User: The target is molybdenum cofactor guanylyltransferase from Cytophagales, possibly just one domain of it.

Target sequence: MTKPTLYGLVLAGGQSTRMGRDKALLSYHGLPQRDHVFQLLSRFCKKVFTSVGHSKPNELVTNPIKDAFSIKGPLNGILSAFQQHEGVAWITMPIDMPLVNDQTIQLLIAHRDIEKVATCFYDSDGKNPEPLLTLWEPKAAHLLRAFYDEGKTSPREFLISADINLLRIPDVNLLKSINTPEEFDSLQGLRKK

Starting antibody Fv: VH: QVQLVQSGSEVKKPGASVKVSCKASGYKDIYFYTSWVRQAPGQGLEWMGWIFPFDGATKYGNNLQGRVTVTTDTSTATAYMEVRSLTSDDTAVYYCAREPIRVSTNPQQVWGQGTLVTVSS VL: DVVMTQSPLSLPVTLGQPASISCRSSQSLLLFKGGNALNWFQQRPGQSPRRLIYKASKRDSGVPDRFSGSGSGTTFTLKISRVEAEDVGIYYCMQDLGFEMTFGQGTKVEIK

Here is the predicted structure of the unmutated complex.
Amino acid sequence: MTKPTLYGLVLAGGQSTRMGRDKALLSYHGLPQRDHVFQLLSRFCKKVFTSVGHSKPNELVTNPIKDAFSIKGPLNGILSAFQQHEGVAWITMPIDMPLVNDQTIQLLIAHRDIEKVATCFYDSDGKNPEPLLTLWEPKAAHLLRAFYDEGKTSPREFLISADINLLRIPDVNLLKSINTPEEFDSLQGLRKK
Amino acid sequence: QVQLVQSGSEVKKPGASVKVSCKASGYKDIYFYTSWVRQAPGQGLEWMGWIFPFDGATKYGNNLQGRVTVTTDTSTATAYMEVRSLTSDDTAVYYCAREPIRVSTNPQQVWGQGTLVTVSS
Amino acid sequence: DVVMTQSPLSLPVTLGQPASISCRSSQSLLLFKGGNALNWFQQRPGQSPRRLIYKASKRDSGVPDRFSGSGSGTTFTLKISRVEAEDVGIYYCMQDLGFEMTFGQGTKVEIK
């Protein structure tokens, strides 16, 4: 059975401006984080797009997808990606998880189950599904749309009720949301010990 | 289905090192983690650490003071655990155990037979 | 760090009678959809530990139905409905939230 084509979506919108600096432009790996995530996903996905919110970005963004819905948050980007490209699967990845690497993405792909709505990890707390770093199968599209039509906005809430394939990643620090270079250096030191 | 076979018992002097092997037979998947657990005579079970062979990630228990190293050789389906600077308090049966990372079904947990390490002068 | 506390630590039992072992966690072990990261192990004399119960209440493959687990969050119970001679050994609860195994102290079950 042929698996659906896999696209990538960089989740770069909204949250990056809350701290007075654009988190998409922080550099942990020698590139702005948005570009790093784009390159990472490009190694595994046939095409990669960047979720850019409602407004035109101030700088050039490769393969932008603008928010097509009226809600705030990352569900808009995910819905907009599915609306623009029917019949494909998506790996979504946020820019604030700089410890996620090629091996993390390889785990999602290696355990992909096309009979499920999505493949994802437990989050960094180990108790709930991680919604932003997720491999979404094409059947998720109409279920996410129905979820949106019911007035719901949380991708985590969606995954909690959905028929998902769930993985436990042994090093949960890979999934930690990191907002400053200081936090990154601290966690890198702990992981290497 | 999968069996974990550990190396044989060892007698060591204080200050030496010991390396215990744990070979998986019947399955060569790398999408599992291996934990090491020890049990001193008459005592309970003490977790020592785990290794995830897929990416080499490890974690260790706080009570081992950096004296433990776990490694894996994926080509032979073998995990290793080494304890350095042995003392008599390290006399124990050492077990390996493994479990897959996928949680959607009843995960098969498998234990090795145990390896007795005796540390005496 | 999660602390696992068992009671009792020694449990003399009469053959054919029920037995009950309690386990308390310093943190909630509850996962989404009602699962719990709580396991019960049996260790017969001279043998490796054997998992009896996972997710607090699910029997592992080949485990007799006289063994049952219950509880949620921080408090859990292992029950043996009718103790048999082969049930002699030490029983451990263990949490594996985050892949780090933390065992209770163990409960020694003996025939009196």
């Amino acid at each position: 059975m042929t698996k659906p084509t896999l696209y990538g979506l960089v989740l770069a919108g909204g949250q990056s401006t809350r701290m007075g600096r654009d988190k998409a432009l922080l550099s942990y790996h020698g590139l702005p984080q948005r570009d790093h995530v784009f390159q990472l996903l490009s190694r595994f996905c046939k095409k990669v797009f960047t979720s850019v919110g409602h407004s035109k970005p101030n700088e050039l963004v490769t393969n932008p997808i603008k928010d097509a819905f009226s809600i705030k948050g990352p569900l808009n980007g995910i819905l907009s990606a599915f609306q623009q490209h029917e019949g494909v699967a998506w790996i979504t990845m946020p820019i604030d998880m700089p410890l996620v690497n090629d091996q993390t993405i390889q785990l999602l792909i290696a355990h992909r189950d096309i009979e499920k709505v999505a493949t994802c990890f437990y989050d960094s707390d180990g108790k709930n599904p991680e919604p932003l770093l997720t491999l979404w199968e094409p059947k998720a599209a109409h279920l996410l749309r129905a979820f949106y039509d019911e007035g719901k906005t949380s991708p985590r809430e969606f995954l909690i009720s959905a028929d998902i394939n769930l993985l436990r990643i042994p090093d949960v620090n890979l999934l930690k949301s990191i907002n400053t270079p200081e936090e990154f250096d601290s966690l890198q030191g702990l992981r290497k010990k | 289905q999968v069996q974990l076979v550990q190396s044989g018992s060892e007698v060591k002097k204080p200050g030496a090192s010991v390396k215990v092997s744990c070979k998986a037979s019947g399955y060569k998947d790398i999408y599992f983690y291996t934990s090491w657990v020890r049990q001193a005579p008459g005592q309970g079970l003490e977790w020592m650490g785990w290794i995830f062979p897929f990416d080499g990630a490890t974690k260790y228990g706080n009570n081992l003071q950096g004296r433990v190293t776990v490694t894996t050789d994926t080509s032979t389906a073998t995990a290793y655990m080494e304890v350095r600077s042995l003392t008599s308090d390290d006399t124990a049966v050492y077990y390996c155990a493994r479990e897959p990372i996928r949680v959607s079904t009843n995960p098969q947990q498998v234990w090795g037979q145990g390896t007795l390490v005796t540390v005496s002068s | 760090d999660v602390v696992m506390t068992q009671s009792p630590l020694s449990l003399p039992v009469t053959l054919g009678q029920p037995a009950s072992i309690s386990c308390r966690s310093s943190q909630s072990l509850l996962l989404f959809k009602g699962g719990n990261a709580l396991n019960w192990f049996q260790q017969r004399p001279g043998q490796s530990p054997r998992r009896l119960i996972y997710k607090a209440s699910k029997r592992d493959s080949g485990v007799p139905d006289r063994f049952s687990g219950s509880g949620s969050g921080t408090t859990f119970t292992l029950k043996i409905s009718r103790v048999e001679a082969e049930d002699v050994g030490i029983y451990y609860c263990m949490q594996d939230l985050g892949f780090e195994m933390t065992f209770g102290q163990g409960t020694k079950v003996e025939i009196k």

Model: All structures and binding effects here are computed, not measured, and may be mistaken.

User: Numbering each chain sequentially, with H: for heavy, L: for light and no prefix for the target, what does L:F32W do?

Model: Predicted affinity falls. In CDR-L1, L:Phe32 rests against Tyr122, Lys127, Asn128, Pro129, Ile160 and Leu166. Tryptophan hydrogen-bonds to the backbone at Lys127 and Ile160 and reaches Ile164, but loses Tyr122 and Asn128. The larger ring probably fits less well, so the start remains the working design.

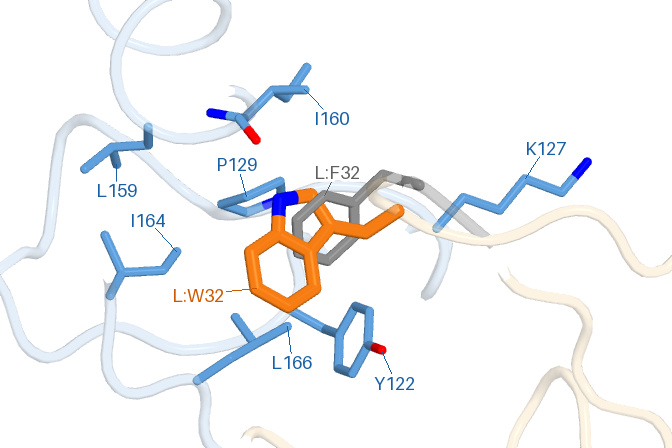
L:F32W is shown near Tyr122, Lys127 and Ile160, with the old side chain gray, the new one orange and target residues blue. Only one of the repeated predictions is pictured each time, with dashes for its possible hydrogen bonds; the description keeps to bonds found in a majority of the models.

User: What about H:Y31P with L:L97Y?

Model: This candidate is inferior by the score and is dropped. In CDR-H1, H:Tyr31 covers the helix residues Leu107, Ala110 and His111, whereas proline misses Ala110. In CDR-L3, L:Leu97 only grazes Lys127 and Arg168, while L:Tyr97 makes a backbone hydrogen bond to Arg168. H:Asp55 also ends up near the like-charged Asp171. Either substitution could be responsible.

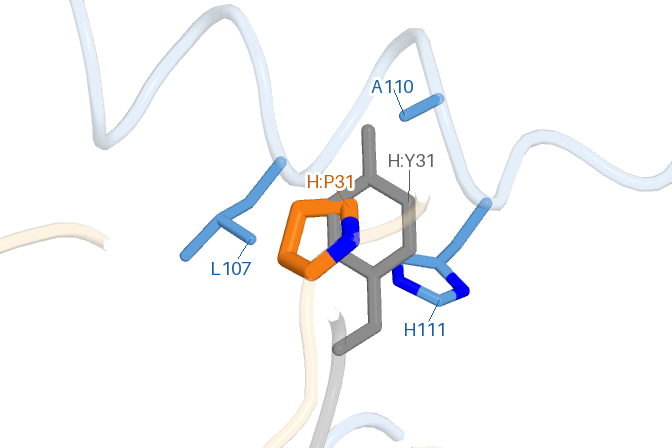
H:Y31P is shown with Leu107, Ala110 and His111.

User: And H:F52A together with H:V103M?

Model: Computed binding goes down sharply, and neither is kept. H:Phe52 in CDR-H2 normally lies against Leu107 and Pro170. H:Val103 in CDR-H3 touches Tyr122, Leu166 and Arg168 and pairs its backbone with Leu166. The candidate cannot be placed reliably on the target, so its contacts are unknown and the two effects cannot be separated.

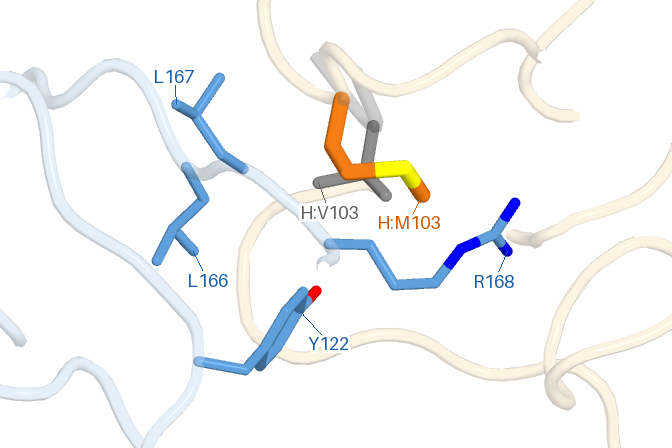
H:V103M is shown with Tyr122, Leu166, Leu167 and Arg168.

User: How does L:F99L fare?

Model: It is predicted to bind better and becomes the working design. In CDR-L3, L:Phe99 contacts Arg168, Ile169 and Pro170, and leucine retains Arg168 and Pro170. Losing a contact does not explain a gain, but a smaller hydrophobic side chain may settle more easily against this loop.

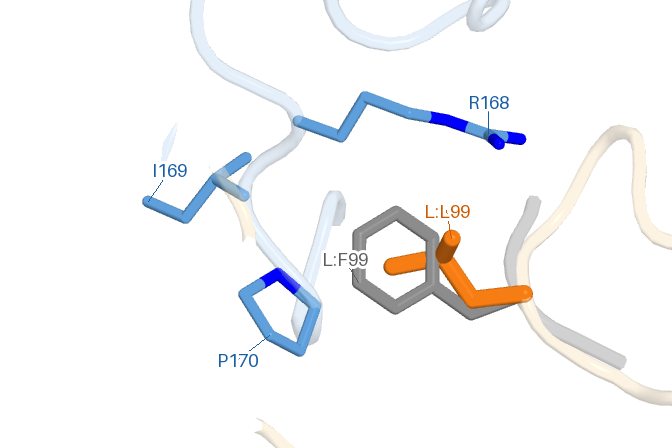
L:F99L is shown with Arg168, Ile169 and Pro170.

User: What happens with H:P107R and L:K33R?

Model: Predicted affinity rises, and both are carried forward. L:Lys33 hydrogen-bonds to the backbone of Ala162, while arginine, with more donors, also engages the backbone of Ile160. H:Val103 loses touch with Arg168. Neither H:Pro107 nor H:Arg107 in CDR-H3 contacts the target consistently. The added hydrogen bonding is a plausible cause, though an indirect effect of H:P107R is also possible.

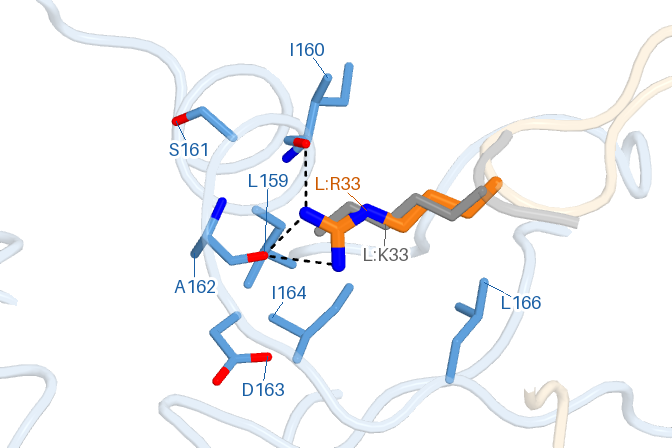
L:K33R is shown beside the target stretch from Leu159 to Ile164.

User: Next, H:I30E with H:D55L?

Model: The pair is predicted to bind much worse and is discarded. H:Ile30 has no lasting target contact, nor does its replacement. H:Asp55 in CDR-H2 touches Gln103, and leucine adds Leu107, Pro170 and Leu174. Elsewhere, H:Trp50 loses Asp171 and H:Val103 trades Leu167 for Arg168. These contacts do not explain so large a drop or show which substitution causes it.

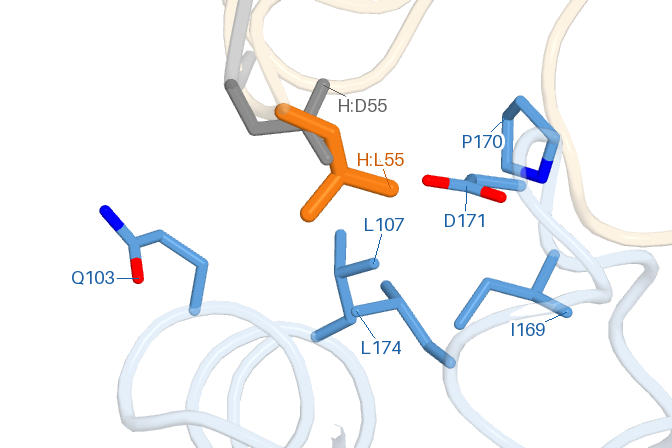
H:D55L is shown with Gln103, Leu107, Pro170 and Leu174.

User: What does L:L99M do?

Model: Computed binding goes down, so leucine stays. Methionine touches the same Arg168 and Pro170, and L:Asp96 even gains a salt bridge to Arg168, though L:Phe32 loses a backbone hydrogen bond to Tyr122. Since leucine outperforms both methionine and phenylalanine, this spot may prefer a compact, branched shape.

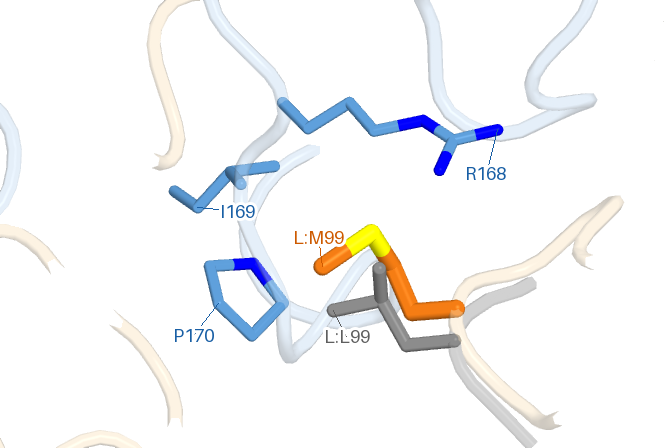
L:L99M is shown with Arg168, Ile169 and Pro170.

User: And L:L31F?

Model: It is far inferior by the score and is not kept. L:Leu31 in CDR-L1 sits against Tyr122 and Lys127, which phenylalanine only brushes. Despite some new contacts elsewhere, H:Ile101 comes away from Leu107 and Pro170. The rigid ring may fit poorly enough to shift the wider interface.

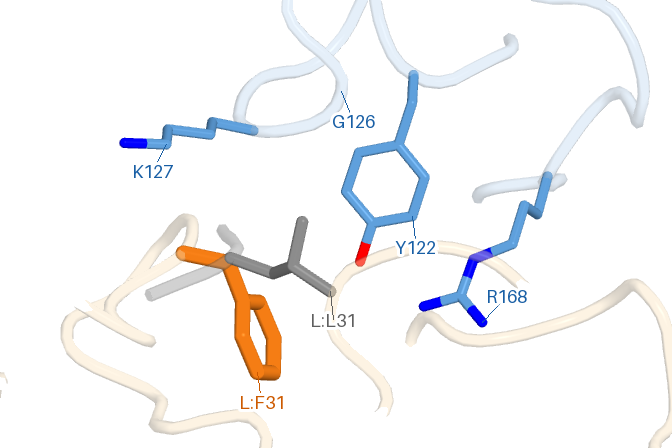
L:L31F is shown with Tyr122, Gly126, Lys127 and Arg168.

User: What about H:F52V alone?

Model: Predicted affinity falls steeply, with no trustworthy model of the complex, so H:Phe52 stays. Its ring spans Leu107 and Pro170, and valine is probably too short to do so. The alanine candidate fits that reading, although it carries a second substitution.

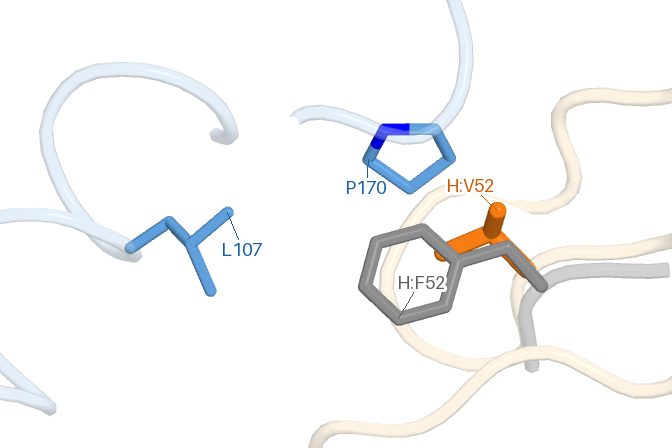
H:F52V is shown with Leu107 and Pro170.

User: How does L:G98L compare?

Model: It is superior by the score and joins the working design. L:Gly98 in CDR-L3 makes no persistent contact, whereas leucine reaches Asp125 and Val172. H:Arg102 also regains a salt bridge with Asp113, and H:Phe54 meets Gln106. The new side chain probably fills unused space and may steady the whole interface.

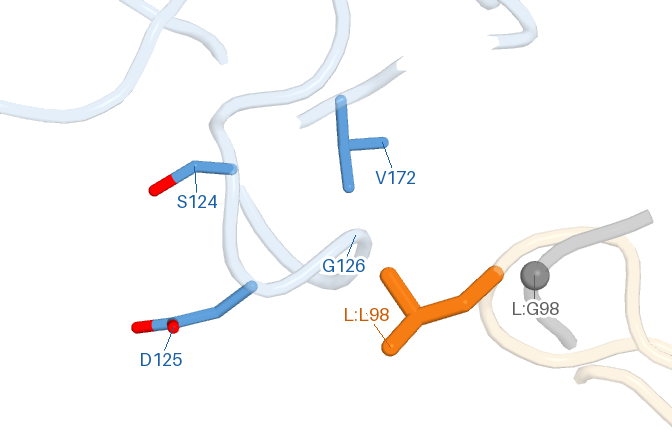
L:G98L is shown with Ser124, Asp125, Gly126 and Val172.

User: What if L:F32L is combined with L:L98T?

Model: Computed binding drops a long way, and both are left behind. L:Leu32 keeps only Asn128, giving up Tyr122, Pro129, Ile160, Leu166 and the backbone bond with Lys127. L:Thr98 reaches neither Asp125 nor Val172, and the H:Arg102 salt bridge disappears. Lost hydrophobic packing is the likely cause, but each substitution's share is unknown.

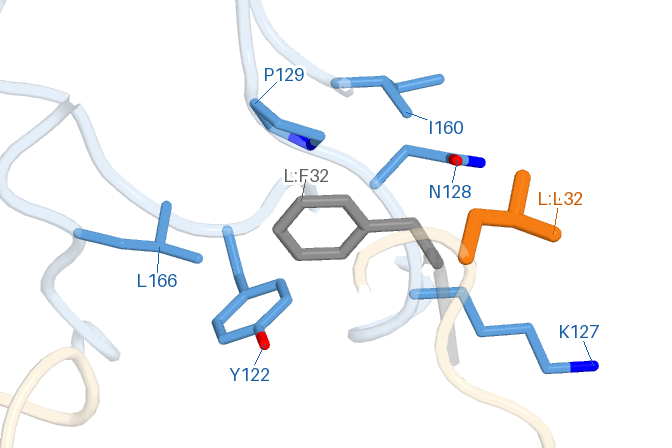
L:F32L is shown with Tyr122, Asn128, Pro129, Ile160 and Leu166.

User: What about H:T58D?

Model: Predicted affinity is about level, so the working design stands. H:Thr58 in CDR-H2 has no regular target contact, and aspartate only skims Lys193, apparently too loosely for the opposite charges to help.

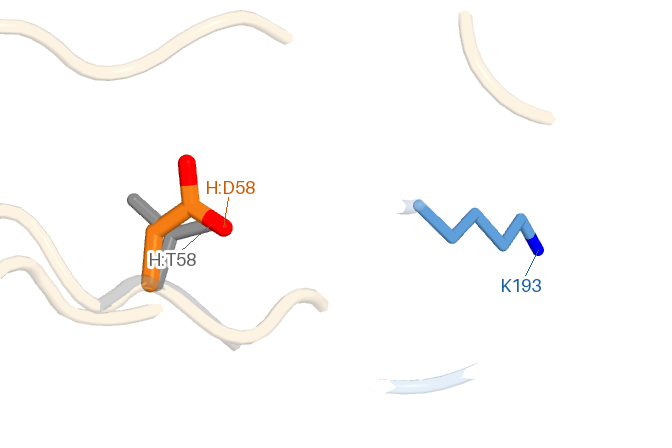
H:T58D is shown with Lys193.

User: And H:Y31D?

Model: Computed binding is essentially unchanged, and tyrosine is retained. Aspartate keeps His111 but loses Leu107 and Ala110, and H:Ile101 also loses Leu107. Neighboring H:Ile30 picks up Leu107 and Ala110 and makes a backbone hydrogen bond to His111, which may compensate.

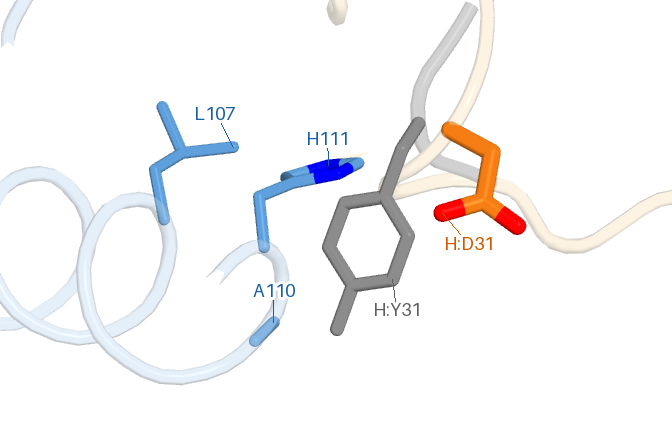
H:Y31D is shown with Leu107, Ala110 and His111.

User: What does H:T58I do?

Model: It is comparable by the score and is not adopted. Like threonine, isoleucine finds no stable contact. Together with the aspartate result, this suggests the position lies outside the interface proper.

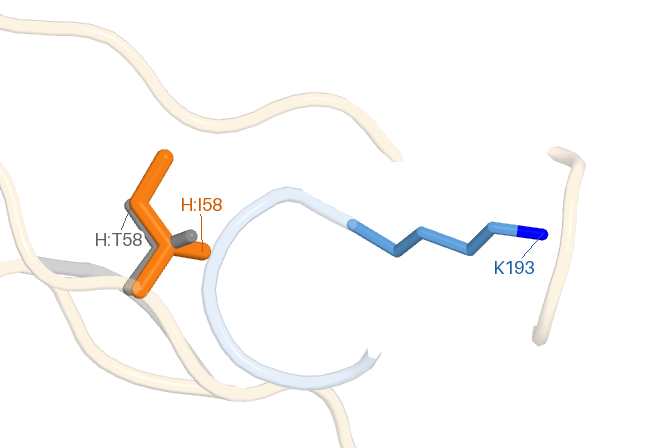
H:T58I is shown with Lys193.

User: And H:I101L?

Model: It is predicted to bind far worse, so isoleucine stays. H:Ile101 in CDR-H3 contacts Leu107, His111 and Pro170 and pairs its backbone with Arg168. Leucine keeps all of that except His111. The drop is large for so small a visible change, but isoleucine's branching next to the backbone may suit both the pocket and the loop's shape.

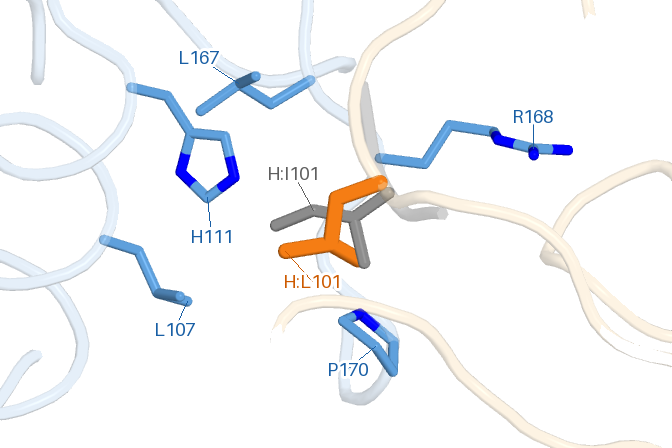
H:I101L is shown with Leu107, His111, Arg168 and Pro170.

User: Which design is best overall?

Model: The working design carrying H:P107R, L:K33R, L:G98L and L:F99L. It is predicted to bind far better than the start, and its interface is modelled with confidence.

Final sequence: VH: QVQLVQSGSEVKKPGASVKVSCKASGYKDIYFYTSWVRQAPGQGLEWMGWIFPFDGATKYGNNLQGRVTVTTDTSTATAYMEVRSLTSDDTAVYYCAREPIRVSTNRQQVWGQGTLVTVSS VL: DVVMTQSPLSLPVTLGQPASISCRSSQSLLLFRGGNALNWFQQRPGQSPRRLIYKASKRDSGVPDRFSGSGSGTTFTLKISRVEAEDVGIYYCMQDLLLEMTFGQGTKVEIK

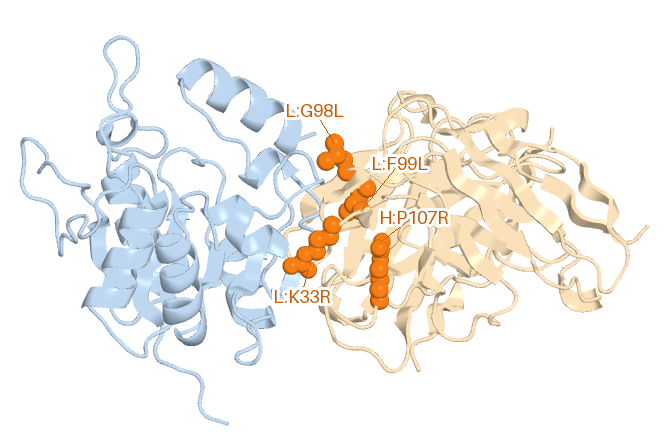
The whole final complex is shown with the target pale blue, the binder pale orange and side chains that differ from the start as orange spheres.

User: What does this target want from a binder?

Model: The predictions favor closely fitted hydrophobic side chains around Leu107 and Pro170, especially aromatic H:Phe52 and branched H:Ile101. CDR-H3 pairs its backbone with Leu166 and Arg168 through H:Val103 and H:Ile101, while H:Arg102 supplies a positive charge for Asp113.

On the light chain, they favor L:Phe32 among Tyr122, Pro129, Ile160 and Leu166, with leucines at L:31 by Lys127, L:98 by Asp125 and Val172, and L:99 by Arg168 and Pro170. L:Arg33 suits the backbone of Ile160 and Ala162, though its predicted benefit appears only alongside H:Arg107.

H:58 tolerates both substitutions tried, and H:31 accepts aspartate. The predictions argue against shrinking H:Phe52, putting leucine at H:101, enlarging the residues at L:31 or L:32, and using phenylalanine or methionine at L:99. Extra contacts alone are a poor guide, since shape appears to matter more.